User: The target is the damage-inducible protein DinB from Pseudomonadota, or possibly one domain of it.

Target sequence: MQIAHYFTRLARYHAWATHRLLLDLAQLSDEEWHRDLRLFFGSVHRTVNHLLVADTIWYARFAEKPSLRIALDAELHADRAVLCAALAAAVDRWAPWVEAMEATRLDGDLVYTRTDGVAARIPFAPALGHVFNHATHHRGQITAGVTAMGHPGPSLDWASLLQIDTRSPA

Starting minibinder, 66 residues: MKLTEEERRRALRLFARGGLGPNYDPDNPDEPTDDPAFLRFYAYLYSKLTIEDYDELYRQAYERKQ

Predicted complex (target, then binder):
Amino acid sequence: MQIAHYFTRLARYHAWATHRLLLDLAQLSDEEWHRDLRLFFGSVHRTVNHLLVADTIWYARFAEKPSLRIALDAELHADRAVLCAALAAAVDRWAPWVEAMEATRLDGDLVYTRTDGVAARIPFAPALGHVFNHATHHRGQITAGVTAMGHPGPSLDWASLLQIDTRSPA
Amino acid sequence: MKLTEEERRRALRLFARGGLGPNYDPDNPDEPTDDPAFLRFYAYLYSKLTIEDYDELYRQAYERKQ
């Protein structure tokens, strides 16, 4: 399997897992949504905002858009429904972007400006992997918070998606 | 699933954008992701769908082209 095709499947998983998580999170009361669960960003609300912050910043870097100066703990949306819709829309961008990008970029470097204004150059393929790995990390924190509150939490296993996606590229 | 047929088609177009590549809808070419109406539709979907409904819509979106 070519590395570009692997990243396409990973980007599809990223969107699928995020949508399932957001649908499961709909069961939370507003109190539970804002409760301080002592997660790294405190609550489900703040962690979902961080997912959107990170997705937005990294997409701008990879899509070669102007640099963004957004604090990592920023509250991009206070409204829960708007926040969830914005994240859902944001994660849907990656698969078509990965499919359209020049595959030779995977062998090179990603060049961008960090949020502190300092120029950065890092390996492109590992950096792309970081986008999806970072989101998986925080989805894990959220699901741990959900189960700690006494809810069953959603299955986000990539293996489950592979069973659904039997007719997609292998 | 508690969606009208039109709502289902819109949902399939949205989810396919995240799955099998860009699925441009020639019947709705002006639906940008940052449009408030577009974001309200995402919020509406989350008020109507179960996880099982989403999995079925995902499957349909990836099986549209045989």

Where is the binding site?

Model: It lies mainly on two helical stretches of the target, R12 to A26 and A81 to E99, with contributions from Y59, K65 and residues near the C-terminus. The surface mixes nonpolar and charged side chains. The starting binder cannot be placed on it reliably. Every structure and outcome here is predicted, and none comes from a measurement.

User: Could R17K, in the binder's first helix, cost it some grip on the target?

Model: No, the predicted grip stays about as before. Lysine keeps arginine's positive charge, and neither design has a dependable pose from which to read contacts. The starting sequence remains the best design so far.

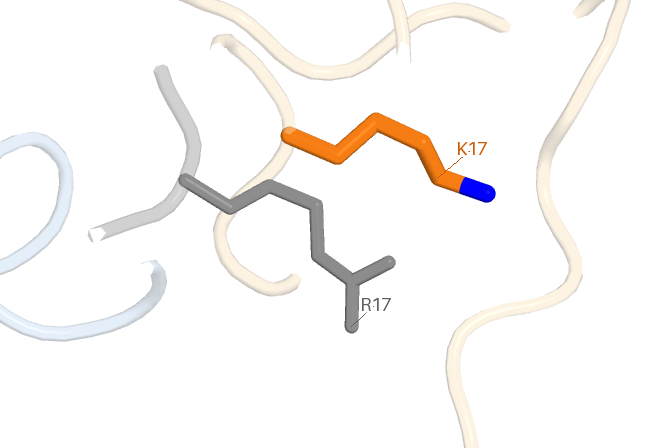
R17K, with the old binder laid onto the new pose, shows the old side chain in gray and the new in orange; target residues, blue in these close-ups, are too distant to appear. These views use one predicted model apiece and draw its polar contacts as dashes; a bond that most other predictions lack is treated as absent in the text.

User: How would L14F with L20F change the interaction?

Model: It likely wouldn't change it. Two binder leucines, in helix 1 and a loop respectively, become larger aromatic residues, but the binder's placement is still uncertain. Neither mutation is kept.

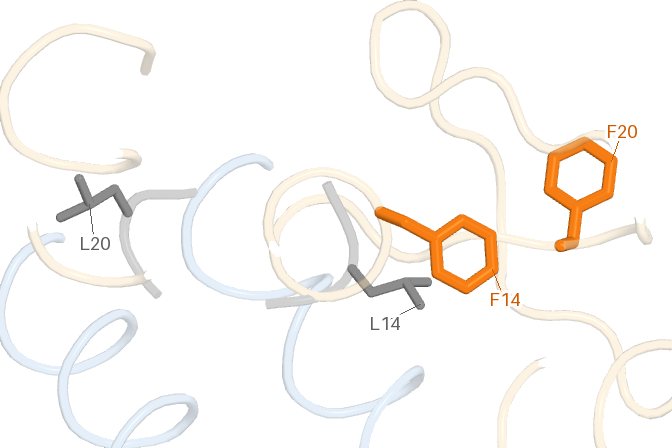
L14F and L20F, with the old binder laid onto the new pose and no target residue in range.

User: Any binding benefit from T33P with Y46L?

Model: Yes, a large predicted benefit. The binder now takes a defined pose, in which L46 on helix 2 rests against the target's L23 and C84. Leucine may fit this nonpolar patch better than the bulkier, hydroxyl-bearing tyrosine. The binder's P33 makes no consistent target contact, though proline could stiffen its loop. Since the mutations come together, neither can take the credit alone. Both carry forward.

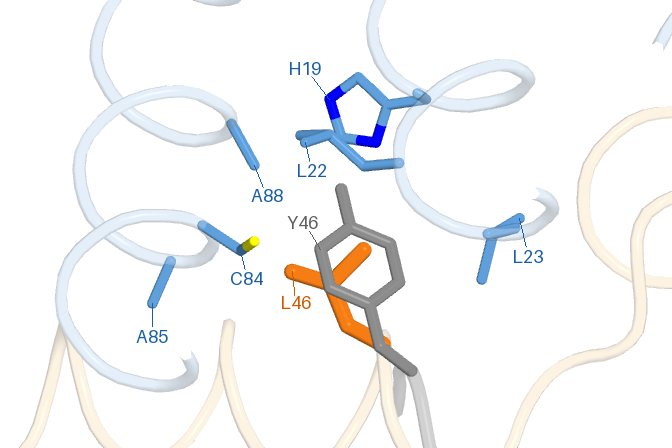
Y46L among target residues H19, L22, L23, C84, A85 and A88.

User: How does the F15Y variant compare in affinity with the best design so far?

Model: It is predicted to outperform it. In helix 1, F15 only grazes the target's H19 and D92, whereas Y15 packs against H19. Tyrosine keeps the ring and adds a hydroxyl, which may suit these polar surroundings, although no hydrogen bond from it appears. F15Y is kept.

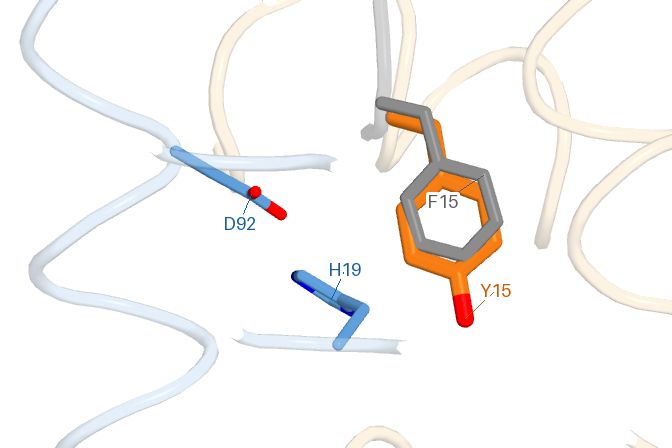
F15Y beside target residues H19 and D92.

User: Could Y54T with R64H cost the binder some grip?

Model: Yes, the predicted grip loosens sharply, and there is no longer a reliable pose. Both positions are in helix 3. Beforehand, Y54 lies against the target's W16, H19 and L23, while R64 has no lasting contact. Threonine is much too short to cover the same surface, making the lost ring the likelier cause, though this pair does not isolate it. Both mutations are dropped.

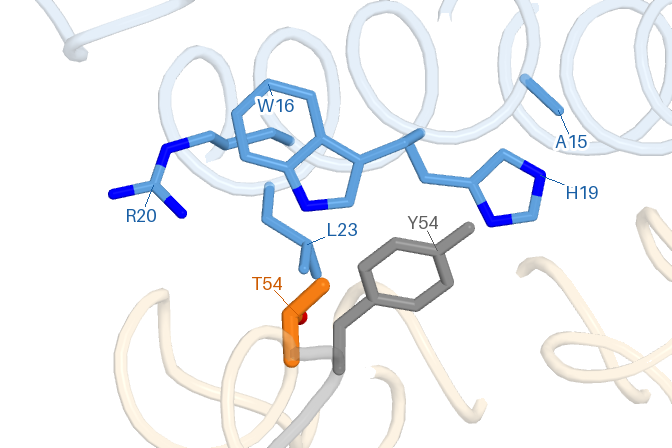
Y54T with target residues A15, W16, H19, R20 and L23.

User: How would R64A alone change the interaction?

Model: It likely wouldn't change it. Neither arginine nor alanine engages the target steadily from here, so the long side chain seems dispensable. The binder's R59 picks up a contact with the target's I164, without evident benefit. The best design so far keeps R64.

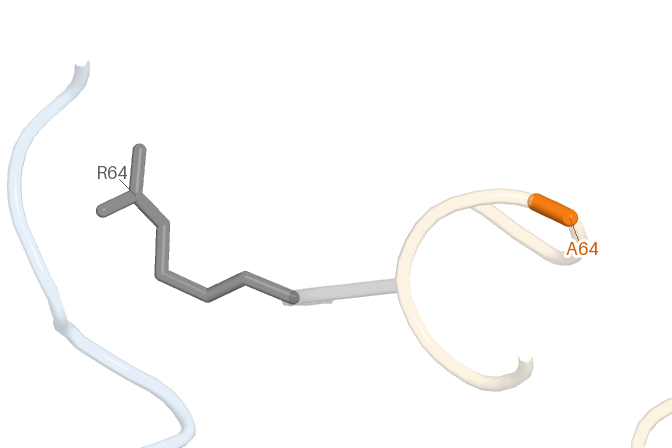
R64A, with the old binder laid onto the new pose and no target residue near enough to draw.

User: Any binding benefit from D30Y?

Model: No benefit and no harm are predicted. This loop aspartate brushes the target's Y59 and K65, and the tyrosine just as lightly brushes Y59 and R93. A large ring probably adds little unless it is buried against something. D30 stays.

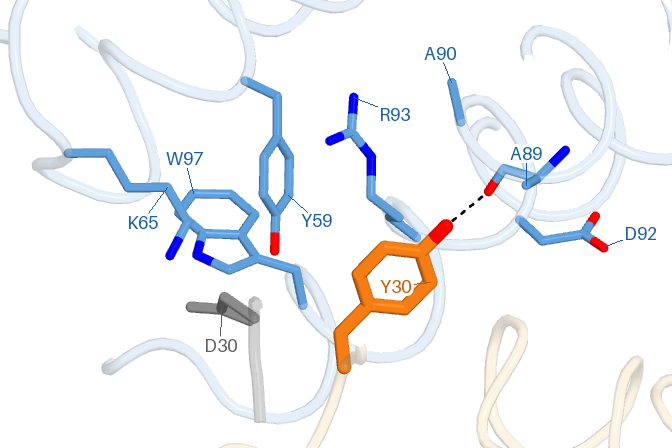
D30Y with target residues including Y59, K65 and R93.

User: How does the R17W variant compare with the best design so far?

Model: It matches it closely in predicted affinity. Arginine skims the target's P96, and tryptophan skims D92 and P96. In this pose the helix 1 position seems too peripheral for the change in chemistry to matter. R17W is not kept.

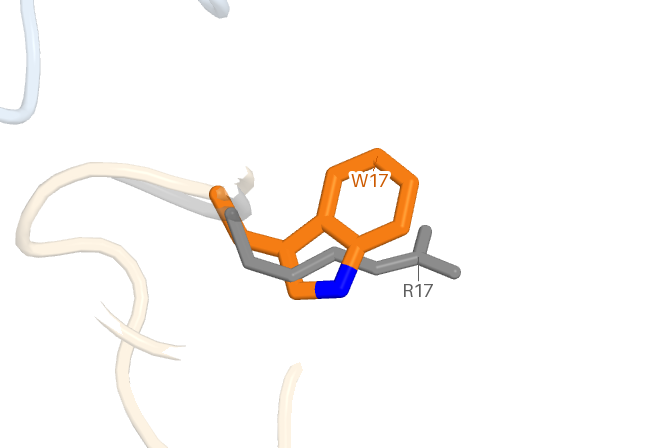
R17W, with no target residue close enough to draw.

User: Could the binder's K65D mutation loosen its grip?

Model: No, the modelled grip is about the same. This lysine, near the end of helix 3, has a glancing contact with the target's R12. Aspartate removes a pairing of like charges but makes no steady contact of its own, so the charge here seems to count for little. The lysine stays.

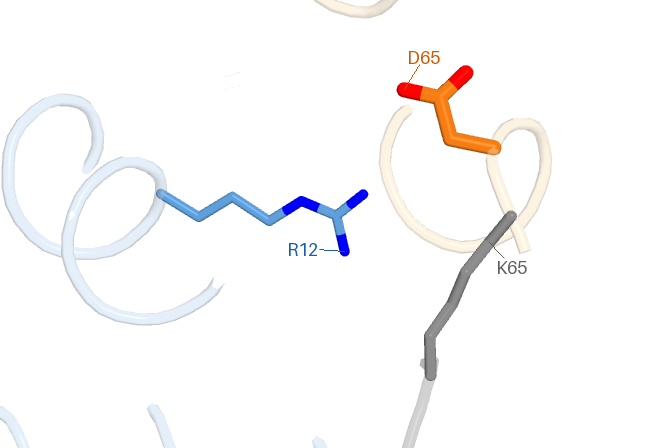
K65D near the target's R12, with the old binder laid onto the new pose.

User: How would Y54K change the interaction?

Model: It is expected to weaken it greatly. The tyrosine's packing against the target's W16, H19 and L23 gives way to an uncertain placement of the whole binder. This single mutation shows that position 54 matters in its own right. Lysine is long, but its flexible, charged chain is presumably a poor substitute for a flat ring. Y54 stays.

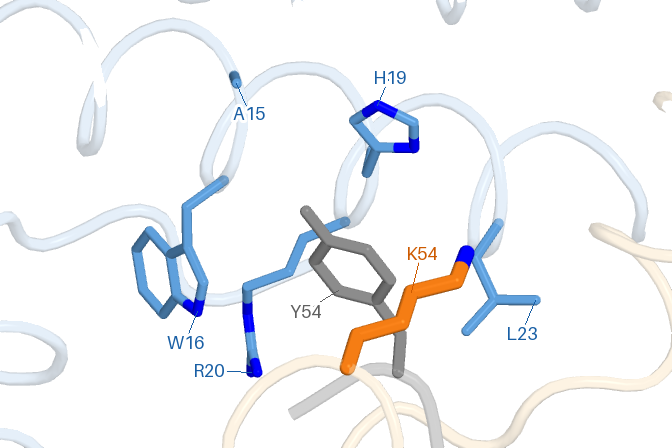
Y54K with target residues A15, W16, H19, R20 and L23.

User: Any binding benefit from N28E?

Model: None, it is a predicted liability. The mutation adds a negative charge to a binder loop, but neither residue holds a contact with the target, so the contacts do not explain the loss. N28 stays.

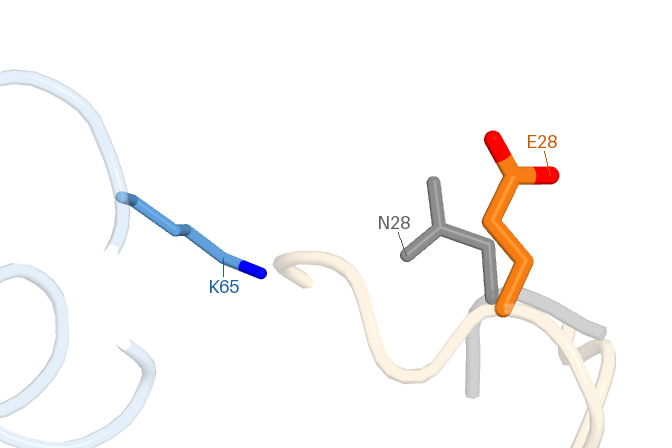
N28E near the target's K65.

User: How does the variant with L46V and R64H compare with the best design so far?

Model: It falls short in predicted affinity. L46 reaches the target's L23 and C84, while the shorter valine reaches only L23. Position 64 still has no steady contact. The pose shifts, and the binder's Y42 loses packing with the target's H19 and A89 and a hydrogen bond to D92. New contacts from the binder's Y24, P26 and D27 apparently do not compensate. Reduced reach at 46 is a plausible cause, though not an isolated one. Neither mutation is kept.

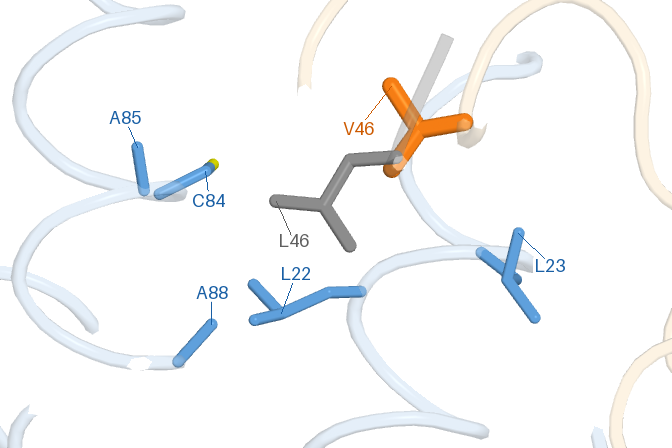
L46V with target residues L22, L23, C84, A85 and A88.

User: Could L39I cost the binder some grip?

Model: No, the predicted grip tightens. In helix 2, leucine only grazes the target's A85, A86 and A89, whereas isoleucine settles against A81, V82 and A85. Branching closer to the backbone may suit this patch of small nonpolar residues.

The pose also moves. The binder's R17 and P26 gain packing with the target's D92 and R93, respectively, and its D27 hydrogen-bonds to the target's Y59. In exchange, its Y42 gives up contacts with the target's A89 and D92, and its I51 leaves the target's D24. L39I carries forward.

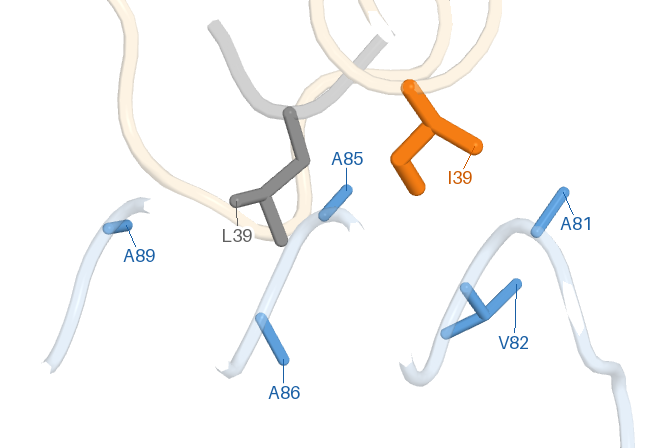
L39I with target residues A81, V82, A85, A86 and A89.

User: How would Y62V change the interaction?

Model: It likely wouldn't change it. Y62, in helix 3, lies against the target's D165 and R167, while valine just brushes D165 and S168. The binder's Y24 and I51 gain contacts with the target's P96 and L23, respectively. Either the ring contributes little or those gains offset its loss. Y62 stays.

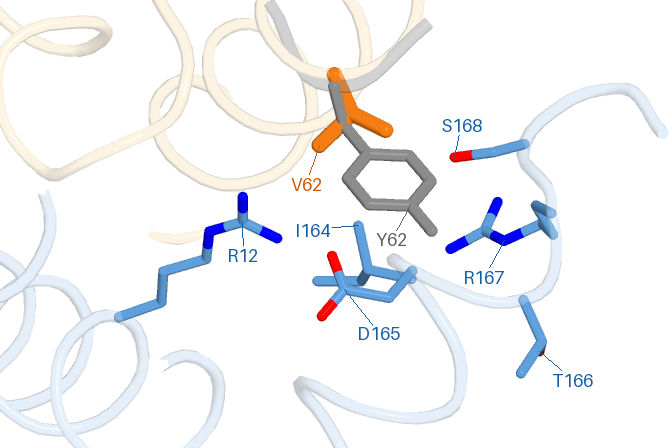
Y62V with target residues including D165, R167 and S168.

User: Any binding benefit from P26Q with Y54V?

Model: None, the pair is a large predicted liability. The loop proline rests on the target's R93 and P96, while glutamine finds no steady partner. Y54 spans the target's W16, H19, R20 and L23, of which valine keeps only L23. The binder shifts, and its D27 loses its links to the target's Y59 and K65. The result fits the earlier losses at 54, but P26Q may contribute too. Both are dropped.

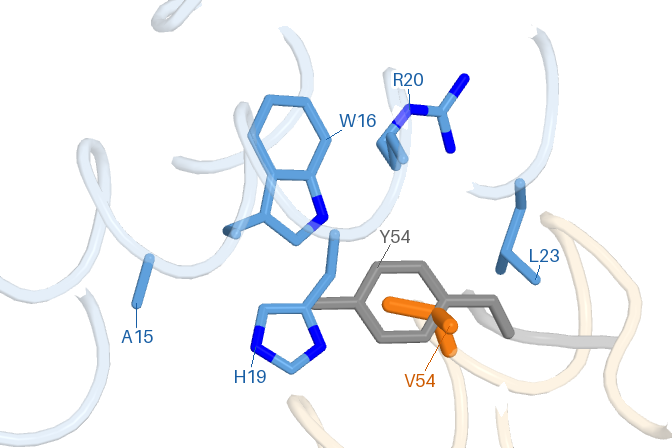
Y54V with target residues A15, W16, H19, R20 and L23.

User: How does the variant with L46R and E63G compare with the best design so far?

Model: Its predicted affinity falls far short. L46 sits against the target's L22, L23 and C84. Arginine keeps C84 and hydrogen-bonds to the backbone of L22, but loses the packing against both leucines, and the pose shifts. Placing a charge in this nonpolar patch is probably costly. Position 63 has no steady target contact either way, but glycine could destabilize helix 3, so the blame may be shared. Neither mutation is kept.

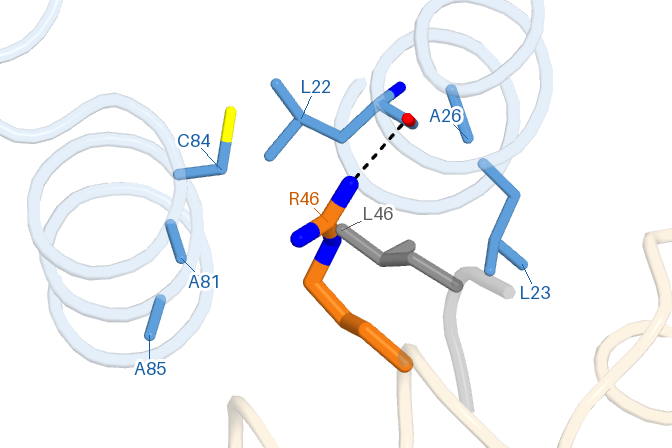
L46R with target residues including L22, L23 and C84.

User: Could Y62K cost the binder some grip?

Model: Yes, the computed grip loosens greatly. Lysine gives up tyrosine's contact with the target's R167, although it forms a salt bridge and a backbone hydrogen bond with D165. Elsewhere, the binder's R17, P26 and D27 lose contacts while its Y42 gains some. Valine is tolerated at 62, so losing the ring is not a sufficient explanation. A positive charge near the target's R12 and R167 may be unfavorable, but that is an inference. Y62 stays.

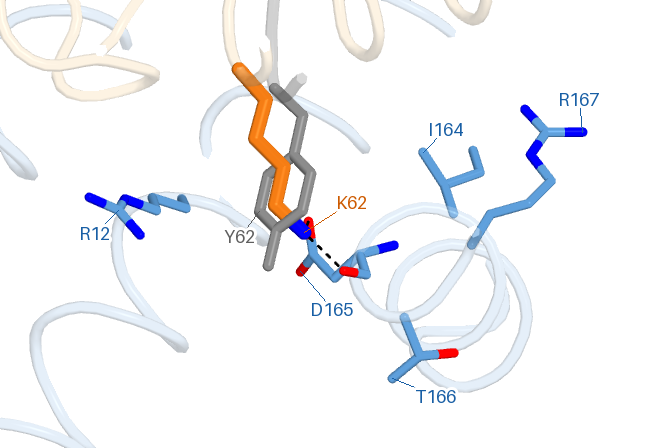
Y62K with target residues R12, I164, D165, T166 and R167.

User: How would Y42R with I51E change the interaction?

Model: It is predicted to weaken it severely. Y42, in helix 2, hydrogen-bonds to the target's H19 and nestles among H19, L22, C84, A85 and A88. Arginine instead lies along A85, A88 and A89 and pairs with D92. In helix 3, I51 touches the target's R20; glutamate adds a salt bridge there but also comes close to the target's negative D24. The pose shifts as well. The new charge pairs apparently cannot make up for what is lost, though the two mutations' effects cannot be separated. Both are dropped.

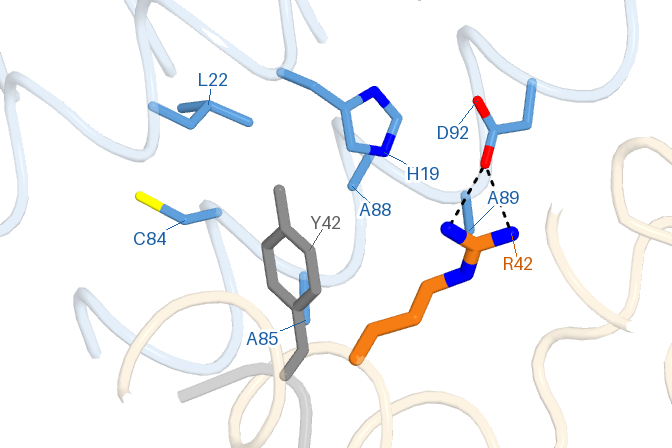
Y42R with target residues including H19, L22, C84, A88 and D92.

User: Any binding benefit from I39L with Y42L?

Model: None, a large loss is predicted. Returning to leucine at 39 keeps the target's A85 but gives up A81 and V82. Leucine at 42 reaches only A85 and A89, and cannot make tyrosine's hydrogen bond to H19. The binder shifts, trading contacts from its R17, P26 and D27 for others from L20 and D30. Undoing a favorable mutation and removing a broadly packed ring probably both hurt. Neither is kept.

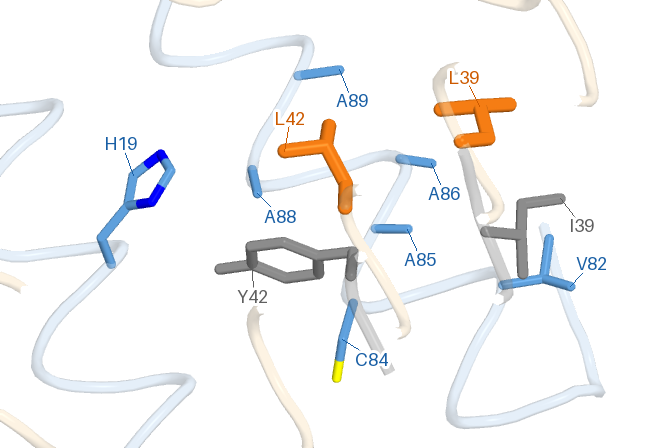
I39L and Y42L with target residues including H19, V82, A85 and A89.

User: Which design is best overall?

Model: It is the variant carrying F15Y, T33P, L39I and Y46L. It is predicted to bind far better than the start, and its interface is modelled with confidence.

Final sequence: MKLTEEERRRALRLYARGGLGPNYDPDNPDEPPDDPAFIRFYAYLLSKLTIEDYDELYRQAYERKQ

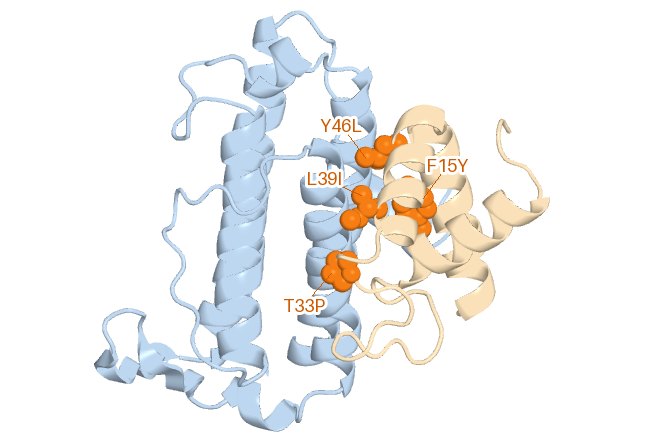
The final complex, with the target pale blue, the binder pale orange and the side chains that differ from the start as orange spheres.

User: What does this target want from a binder?

Model: The predictions favor a core of aromatic and nonpolar side chains. The binder's Y54 covers the target's W16, H19, R20 and L23, and every variant replacing it fares far worse. Y42 bridges the two helical stretches and hydrogen-bonds to H19, and L46 fits against L22, L23 and C84, although the evidence at both positions comes from paired mutations. Single mutations support isoleucine at 39, against A81, V82 and A85, and tyrosine at 15, against H19.

Around that core, the modelled binder lays P26 on the target's R93 and P96, P33 on A89, and Y58 on W16, L161 and I164. Its D27 and D55 form salt bridges with the target's K65 and R20, respectively. None of these positions is varied alone.

The predictions disfavor variants with smaller or charged residues at binder positions 42, 46 and 54, as well as lysine at 62 and glutamate at 28. Large rings at 17 or 30 bring no expected gain, and a new salt bridge is no assurance of better predicted binding when packing is lost along with it.